The target is the MaoC family dehydratase N-terminal domain-containing protein from Calidifontibacillus erzurumensis.

Target sequence: MHYSSFIGKKTETVSIIIPRNIVREYAETVGLSLDIYTDVEKAREAGYPDLVLPATYPVLFWRYVKIPWLDLNLPLIHGKQSFSYNEPLVANQTYDCFIQLTDVSEKEKGNFLLQFLTHRLVITKNGDEAATATSVLILKNEKK

Starting nanobody, numbered sequentially along the chain: EVQLVESGGGLVQAGGSLRLSCVASGISIGFDLLAWYRQPPGNERDWVATIFFGITSYADSVKGRFTVSRDNAKNTLYLQMNSLEPEDTATYYCWDFFRNIWGQGTLVTVSS

Co-folded model of the target and the binder:
């Protein structure tokens, strides 16, 4: 697959709302106990309109987005993961999300060709970028 | 039909190691949030470790001793448990966050 021809391609934009119960459950399962993730009144006292999504949550938005150039059933290796925020994300707010392929590189390693696919997941609110998650995905193929 | 099946449990001496496996069928695990939980005898189910994308998280009680990983080609989640203690005795379960699906569990017994 010639992924380099898709550099710059963006998915369709989807609208996403994360319910409070999902935020609470995620916080528990990643070992976070701060009140802003679980208690709406404490989150509001801290100045947020609702429960705060923990900082690593944005990468889970991948499951809501259809990616025409990438088969997510491939045995992808997950490499580098980073996050950038302009504002915190909160429960029960509507966000728009799309994914863009931003870079493709290749490396030969022994009998294998490794393709490094850099995707940027972009989360916006009212047209303004709220957060991003950048993921390096790796495909490993035997050379023939 | 989506299933998670744990294996690799058994009896081990304190200080020993075990590697648990959780094989998924009916789903591709590559973009899921997967976790290990454990239920000590007579106690509630406790969170152990979580993996999603390249991100891992651990309960304080297992940090530095346990490593969660996965092999997407084999659709399998792993828990490498080192320096085992009797307090690690429990039934270990794998869990899929988005589907709220549990495996049947695999028993780990750590003798003193």
């Amino acid at each position: 697959m010639h992924y380099s021809s898709f550099i710059g391609k963006k998915t369709e934009t989807v609208s996403i709302i994360i319910p409070r119960n999902i935020v609470r459950e995620y916080a528990e399962t990643v070992g976070l106990s701060l009140d802003i993730y679980t208690d709406v009144e404490k989150a509001r006292e801290a100045g947020y309109p609702d429960l705060v999504l923990p900082a690593t949550y944005p990468v889970l938005f991948w499951r809501y987005v259809k990616i025409p150039w990438l088969d997510l059933n491939l045995p992808l290796i997950h490499g580098k993961q980073s996050f950038s925020y302009n504002e915190p994300l909160v429960a029960n707010q509507t966000y728009d999300c799309f994914i863009q392929l931003t870079d493709v590189s290749e490396k030969e390693k022994g009998n294998f060709l490794l393709q490094f696919l850099t995707h940027r997941l972009v989360i916006t609110k009212n047209g303004d970028e709220a957060a991003t998650a950048t993921s390096v995905l790796i495909l490993k193929n035997e050379k023939k | 039909e989506v299933q998670l099946v744990e294996s690799g449990g058994g009896l081990v001496q304190a200080g020993g190691s075990l590697r648990l496996s959780c094989v998924a069928s009916g789903i591709s695990i590559g973009f899921d949030l997967l976790a290990w939980y454990r239920q000590p005898p007579g106690n509630e189910r406790d969170w152990v470790a979580t993996i999603f994308f390249g991100i891992t998280s651990y309960a304080d009680s297992v940090k530095g001793r346990f490593t969660v990983s996965r092999d997407n080609a084999k659709n399998t989640l792993y828990l490498q448990m080192n320096s085992l203690e009797p307090e690690d005795t429990a039934t270990y379960y794998c869990w899929d966050f988005f589907r709220n699906i549990w495996g049947q569990g695999t028993l780990v017994t750590v003798s003193s």

Every structure and change in binding we discuss is computed, and none is measured.

## Mutant 1: G54E/F98Y

We begin with the binder's G54, in CDR2, which grazes target H78 and G79, and its F98, in CDR3, which rests on target L60 and R63.

The calculation strongly disfavors this pair, so we keep the starting nanobody as the working design. The mutant cannot be placed reliably on the target, leaving no contacts to interpret. A charged side chain may fit poorly where glycine sat, but either replacement could be responsible.

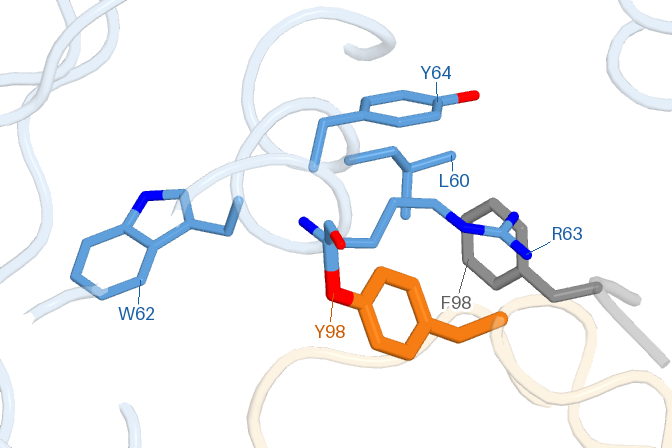
F98Y near target L60, W62, R63 and Y64, with the old side chain gray, the new one orange and target residues blue. Only one of the repeated predictions is pictured each time, with dashes for its possible hydrogen bonds; the description keeps to bonds found in a majority of the models.

## Mutant 2: G54A/N100K

Now G54, beside target H78 and G79, becomes alanine, and N100, a CDR3 residue with no lasting target contact, becomes lysine.

This is predicted to be advantageous, and both replacements enter the working design. A54 lays its methyl group against target H78, while K100 forms a salt bridge with target E25. Filling a small gap and pairing opposite charges could each help, and we cannot divide the credit.

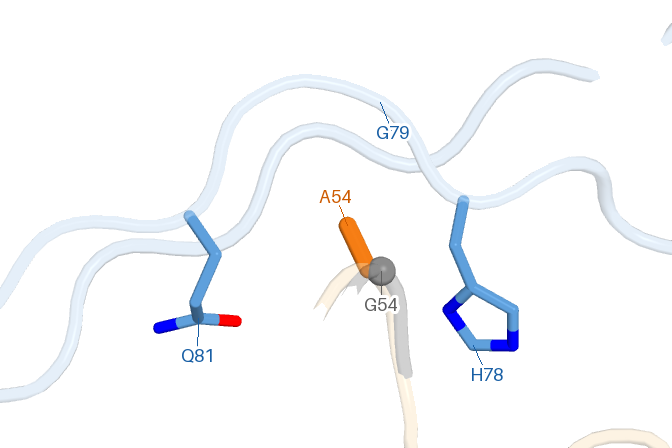
G54A beside target H78, G79 and Q81.

## Mutant 3: F52V/R99H

The binder's F52, in CDR2, lies against target V59 and L60. Its R99, in CDR3, sits close to another positive charge, target R63.

The calculation favors the mutant, and we carry both replacements forward. V52 keeps only the V59 contact, and H99 just brushes R63. Since histidine is mostly uncharged, relief of repulsion is a plausible reason, though the smaller residue at 52 may also contribute.

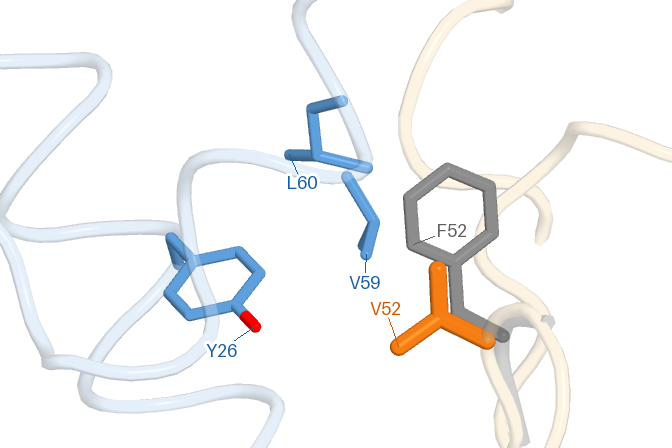
F52V with target Y26, V59 and L60.

## Mutant 4: F31W/L33I

Turning to CDR1, F31 sits among target W62, L72, L76, H78 and L137, while L33 touches target Y26, T29 and L60.

The pair is predicted to be tolerated, without gain, so the working design stays. W31 keeps the same neighbors and adds hydrogen bonds involving R63 and the L72 backbone. I33 loses T29, and some packing disappears elsewhere. This largely hydrophobic patch seems to accept a bigger ring, but gains and losses may cancel.

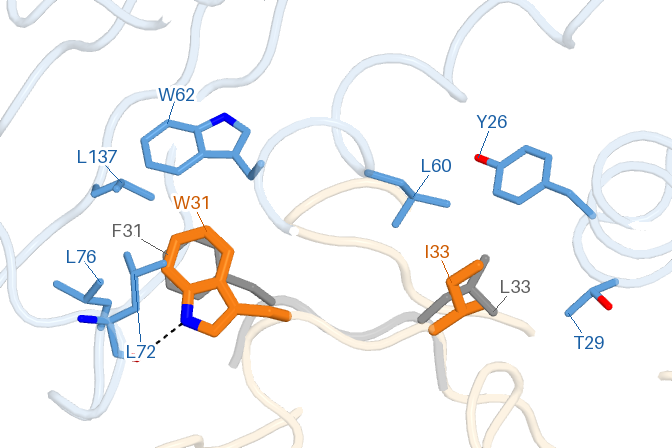
F31W/L33I with target Y26, T29, L60, W62, L72, L76 and L137.

## Mutant 5: G30E/V52L

The binder's G30, in CDR1, makes a backbone hydrogen bond to target H78, and V52 touches target V59.

Predicted binding is essentially unchanged, and we adopt neither replacement. E30 hydrogen-bonds to H78 and, through backbone, to R63, while L52 spreads across Y26, V59 and L60. However, the binder's F31 slips off L76 and H78, which may offset the additions.

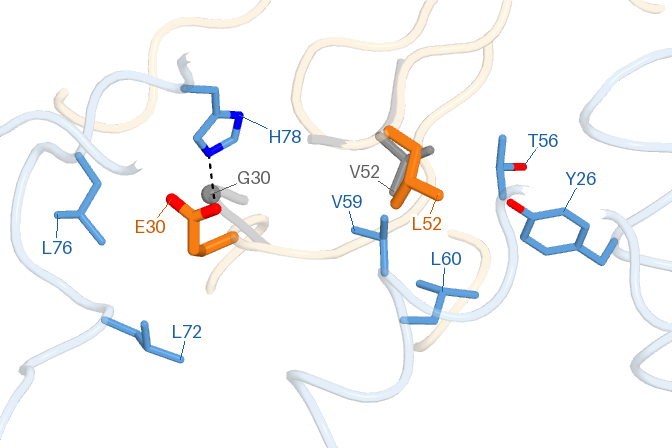
G30E/V52L with target Y26, T56, V59, L60, L72, L76 and H78.

## Mutant 6: F53E/K100M

The CDR2 ring of F53 nestles against target V59, W62, H78 and S135. K100 supplies the salt bridge to target E25.

The change is predicted to be severely damaging, and we discard it. No dependable bound arrangement emerges. Putting a carboxylate in a largely nonpolar site is probably costly, but methionine also cannot form the salt bridge, so the causes are entangled.

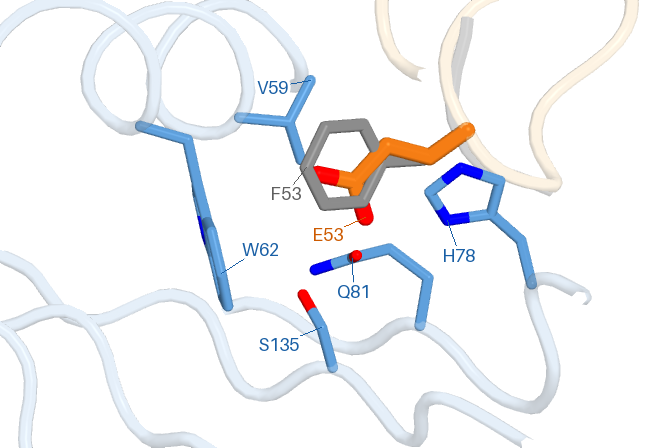
F53E laid onto the earlier design's pose, near target V59, W62, H78, Q81 and S135.

## Mutant 7: G30N/F98Q

Here we replace G30, with its backbone bond to target H78, and F98, which covers target L60 and R63.

The calculation is indifferent, and the working design stands. N30 retains the H78 bond and adds hydrogen bonds to the target backbone at L72, L74 and L76. Q98 keeps R63 but gives up L60. New polar contacts may compensate for lost hydrophobic packing, or neither may matter much.

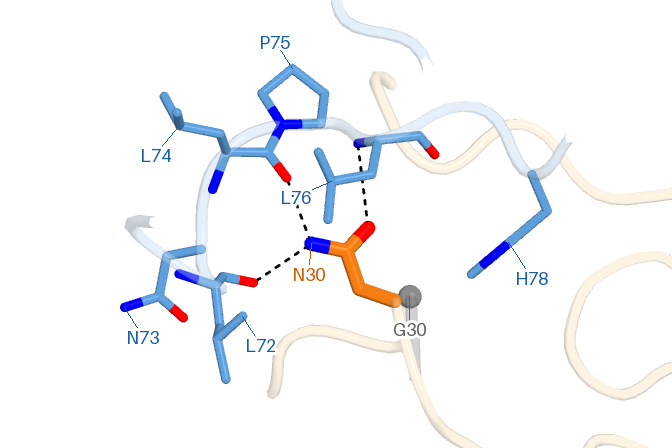
G30N beside target L72, N73, L74, P75, L76 and H78.

## Mutant 8: L33I/F53L

L33 leans on target Y26, T29 and L60, and F53 on target V59, W62, H78 and S135. Both positions stay hydrophobic.

These replacements are predicted to be tolerated but offer no advantage, so we leave them. I33 again loses T29, and L53 holds only V59 and H78. In this setting, nonpolar character at 53 seems to suffice without a ring.

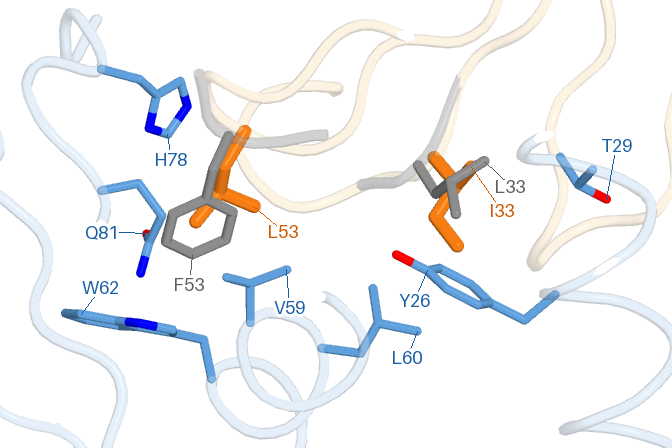
L33I/F53L with target Y26, T29, V59, L60, W62, H78 and Q81.

## Mutant 9: F53Y/I55M

Next we add a hydroxyl to F53, the neighbor of target V59, W62, H78 and S135. We also replace I55, in CDR2, which touches target T56, Q81 and F83.

The prediction hardly moves, and neither replacement is kept. Y53 leaves W62, reaches Q81 and L137, and hydrogen-bonds to the backbone of G79 and V136. M55 keeps isoleucine's partners. The binder's F31 again loses L76 and H78, perhaps canceling any benefit.

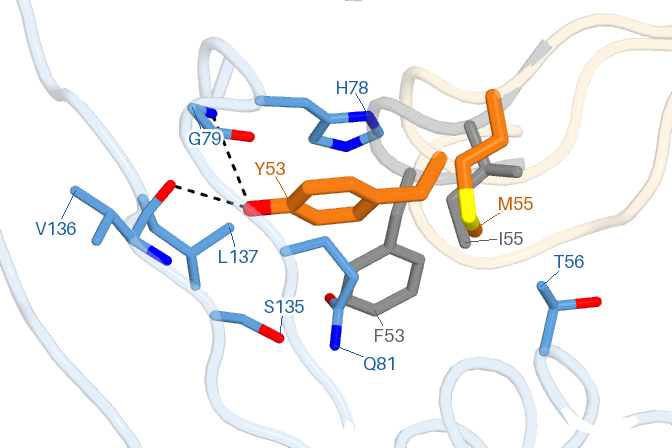
F53Y/I55M with target T56, H78, G79, Q81, S135, V136 and L137.

## Mutant 10: S28T/G30S

Back in CDR1, S28 touches target N73, and G30 has its backbone bond to target H78.

This mutant comes out neutral in the calculation, so the working design is unchanged. T28 hydrogen-bonds to N73, and S30 adds a bond to the L74 backbone while keeping H78. Such bonds along a target loop may simply replace bonds to water.

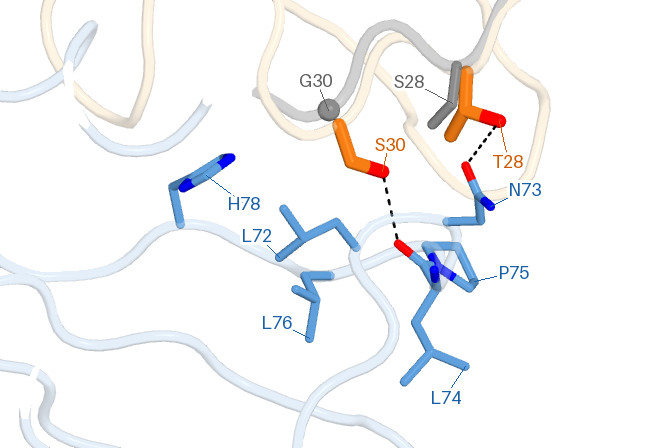
S28T/G30S beside target L72, N73, L74, P75, L76 and H78.

## Mutant 11: L33P/S57F

L33 contacts target Y26, T29 and L60, while the small CDR2 residue S57 touches target V30.

The mutant is favored by the calculation and becomes the working design. P33 retains only L60, and F57 covers both V30 and T56. Nearby, the binder's V52 trades V59 for Y26, and its T50 gains V30. The ring probably buries more nonpolar surface, and proline may stiffen CDR1, but neither is tested alone.

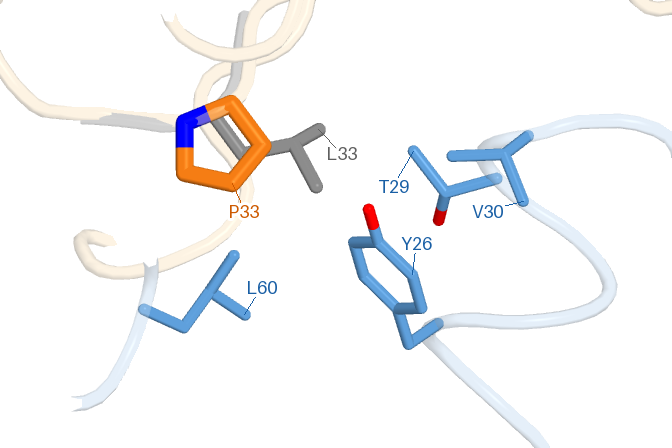
L33P with target Y26, T29, V30 and L60.

## Mutant 12: F53L/F97Y

F53 still meets target V59, W62, H78 and S135. F97, in CDR3, lies across target I22, E25, Y26, T29 and L60.

This combination is predicted to be damaging, and we keep both phenylalanines. L53 again holds only V59 and H78, and Y97 loses I22. Because F53L was tolerated in mutant 8, we might suspect that the added hydroxyl suits this helical surface poorly. The surrounding design has changed, though, so that remains an inference.

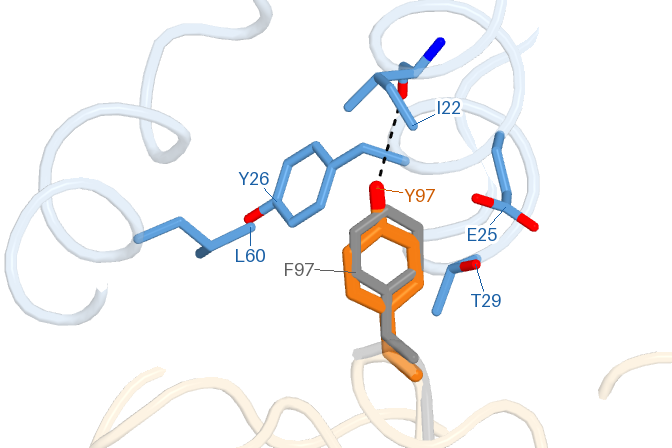
F97Y with target I22, E25, Y26, T29 and L60.

## Mutant 13: A54Y/F57R

The binder's A54 rests against target H78, and its F57 covers target V30 and T56.

The calculation disfavors the pair, so the working design stays. Y54 contacts G79 instead of H78, and the binder's F31 loses H78 as well. R57 touches V30 and L32 and hydrogen-bonds to the V30 backbone, but leaves T56. Crowding at 54 or the loss of a nonpolar ring at 57 could explain the setback.

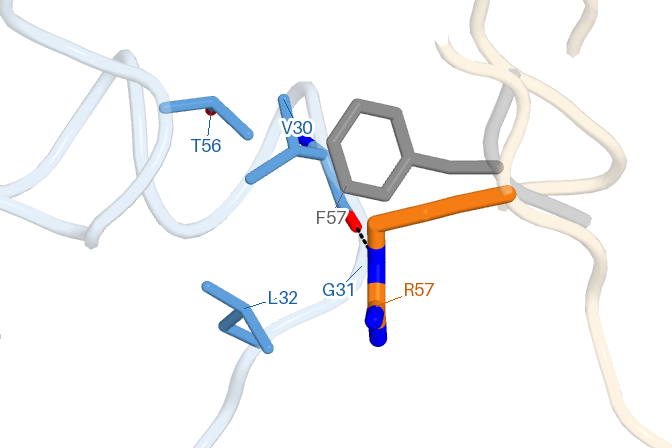
F57R with target V30, G31, L32 and T56.

## Mutant 14: S28T/F98Y

S28 now only skims target N73, while F98 remains on target L60 and R63.

Both replacements together are predicted to be tolerated, with no gain to carry forward. T28 stays marginal, and Y98 keeps both partners while adding a hydrogen bond to the L60 backbone. Since tyrosine is acceptable here, G54E becomes the likelier culprit in mutant 1, although the backgrounds differ.

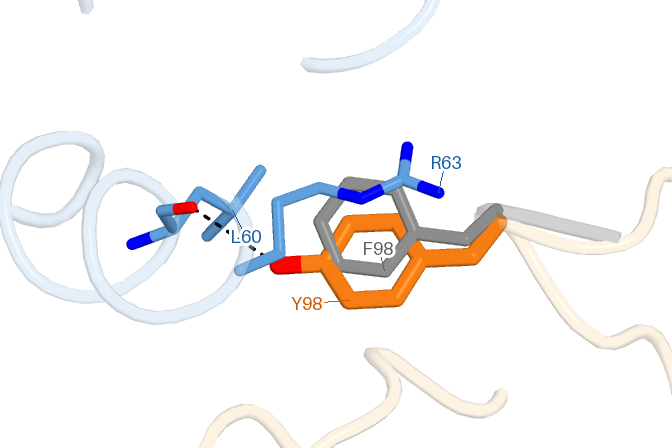
F98Y beside target L60 and R63.

## Mutant 15: V52T/I55H

V52 touches target Y26, and I55 touches target T56, Q81 and F83. Both receive more polar side chains.

The mutant is disfavored by the calculation, and we set it aside. T52 makes only glancing contact with Y26 and V30, and H55 loses Q81. In CDR1, G30 and F31 both let go of H78. Polar groups probably suit these spots poorly, with effects reaching the neighboring loop.

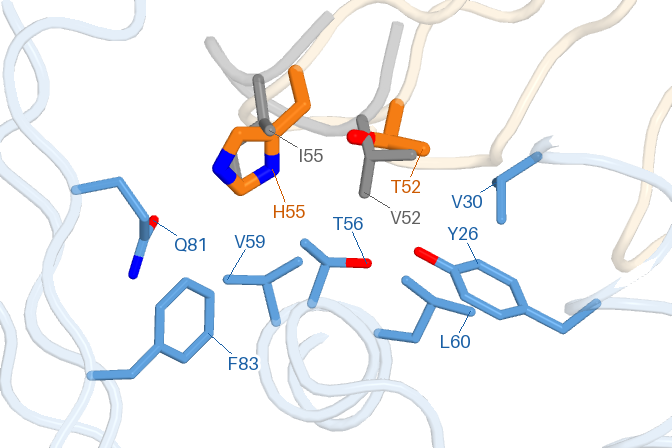
V52T/I55H with target Y26, V30, T56, V59, L60, Q81 and F83.

## What the target wants

The best design overall is mutant 11, carrying L33P/F52V/G54A/S57F/R99H/N100K. The calculation favors it over the start by a large margin and places it confidently on the target.

Final sequence: EVQLVESGGGLVQAGGSLRLSCVASGISIGFDPLAWYRQPPGNERDWVATIVFAITFYADSVKGRFTVSRDNAKNTLYLQMNSLEPEDTATYYCWDFFHKIWGQGTLVTVSS

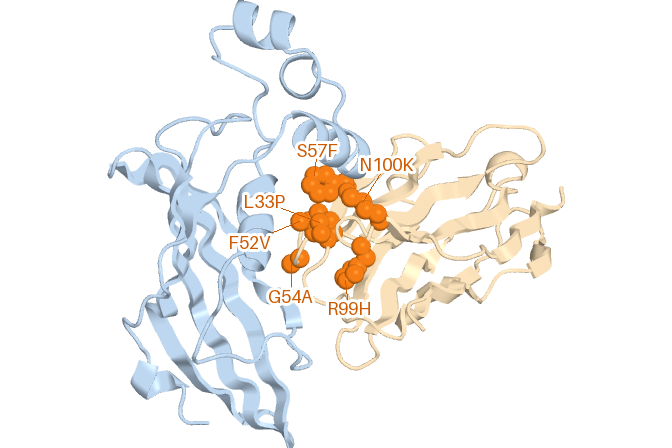
The whole final complex, with the target pale blue, the binder pale orange and side chains that differ from the start as orange spheres.

The predictions favor a mainly hydrophobic interface. Binder positions 31 and 53 want large nonpolar or aromatic side chains against the target surface around W62 and H78. Phenylalanine suits binder position 97, over the helix bearing I22 and Y26, and position 57, over V30 and T56. Binder positions 52 and 55 appear to prefer nonpolar residues, with a small alanine at 54 and proline at 33, while 98 is more permissive. Framework W47 and T50 hold the target around T29, and framework N72 meets target P75 and L76, though none of these is varied.

Charge appears to matter too: the favored designs put a lysine opposite target E25 and remove the arginine beside target R63. Extra hydrogen bonds from binder positions 28 and 30 bring no predicted gain. With the caution that replacements always come in pairs, the predictions argue against glutamate at binder positions 53 or 54, bulk at 54, tyrosine at 97, arginine at 57, and polar residues at 52 and 55 together.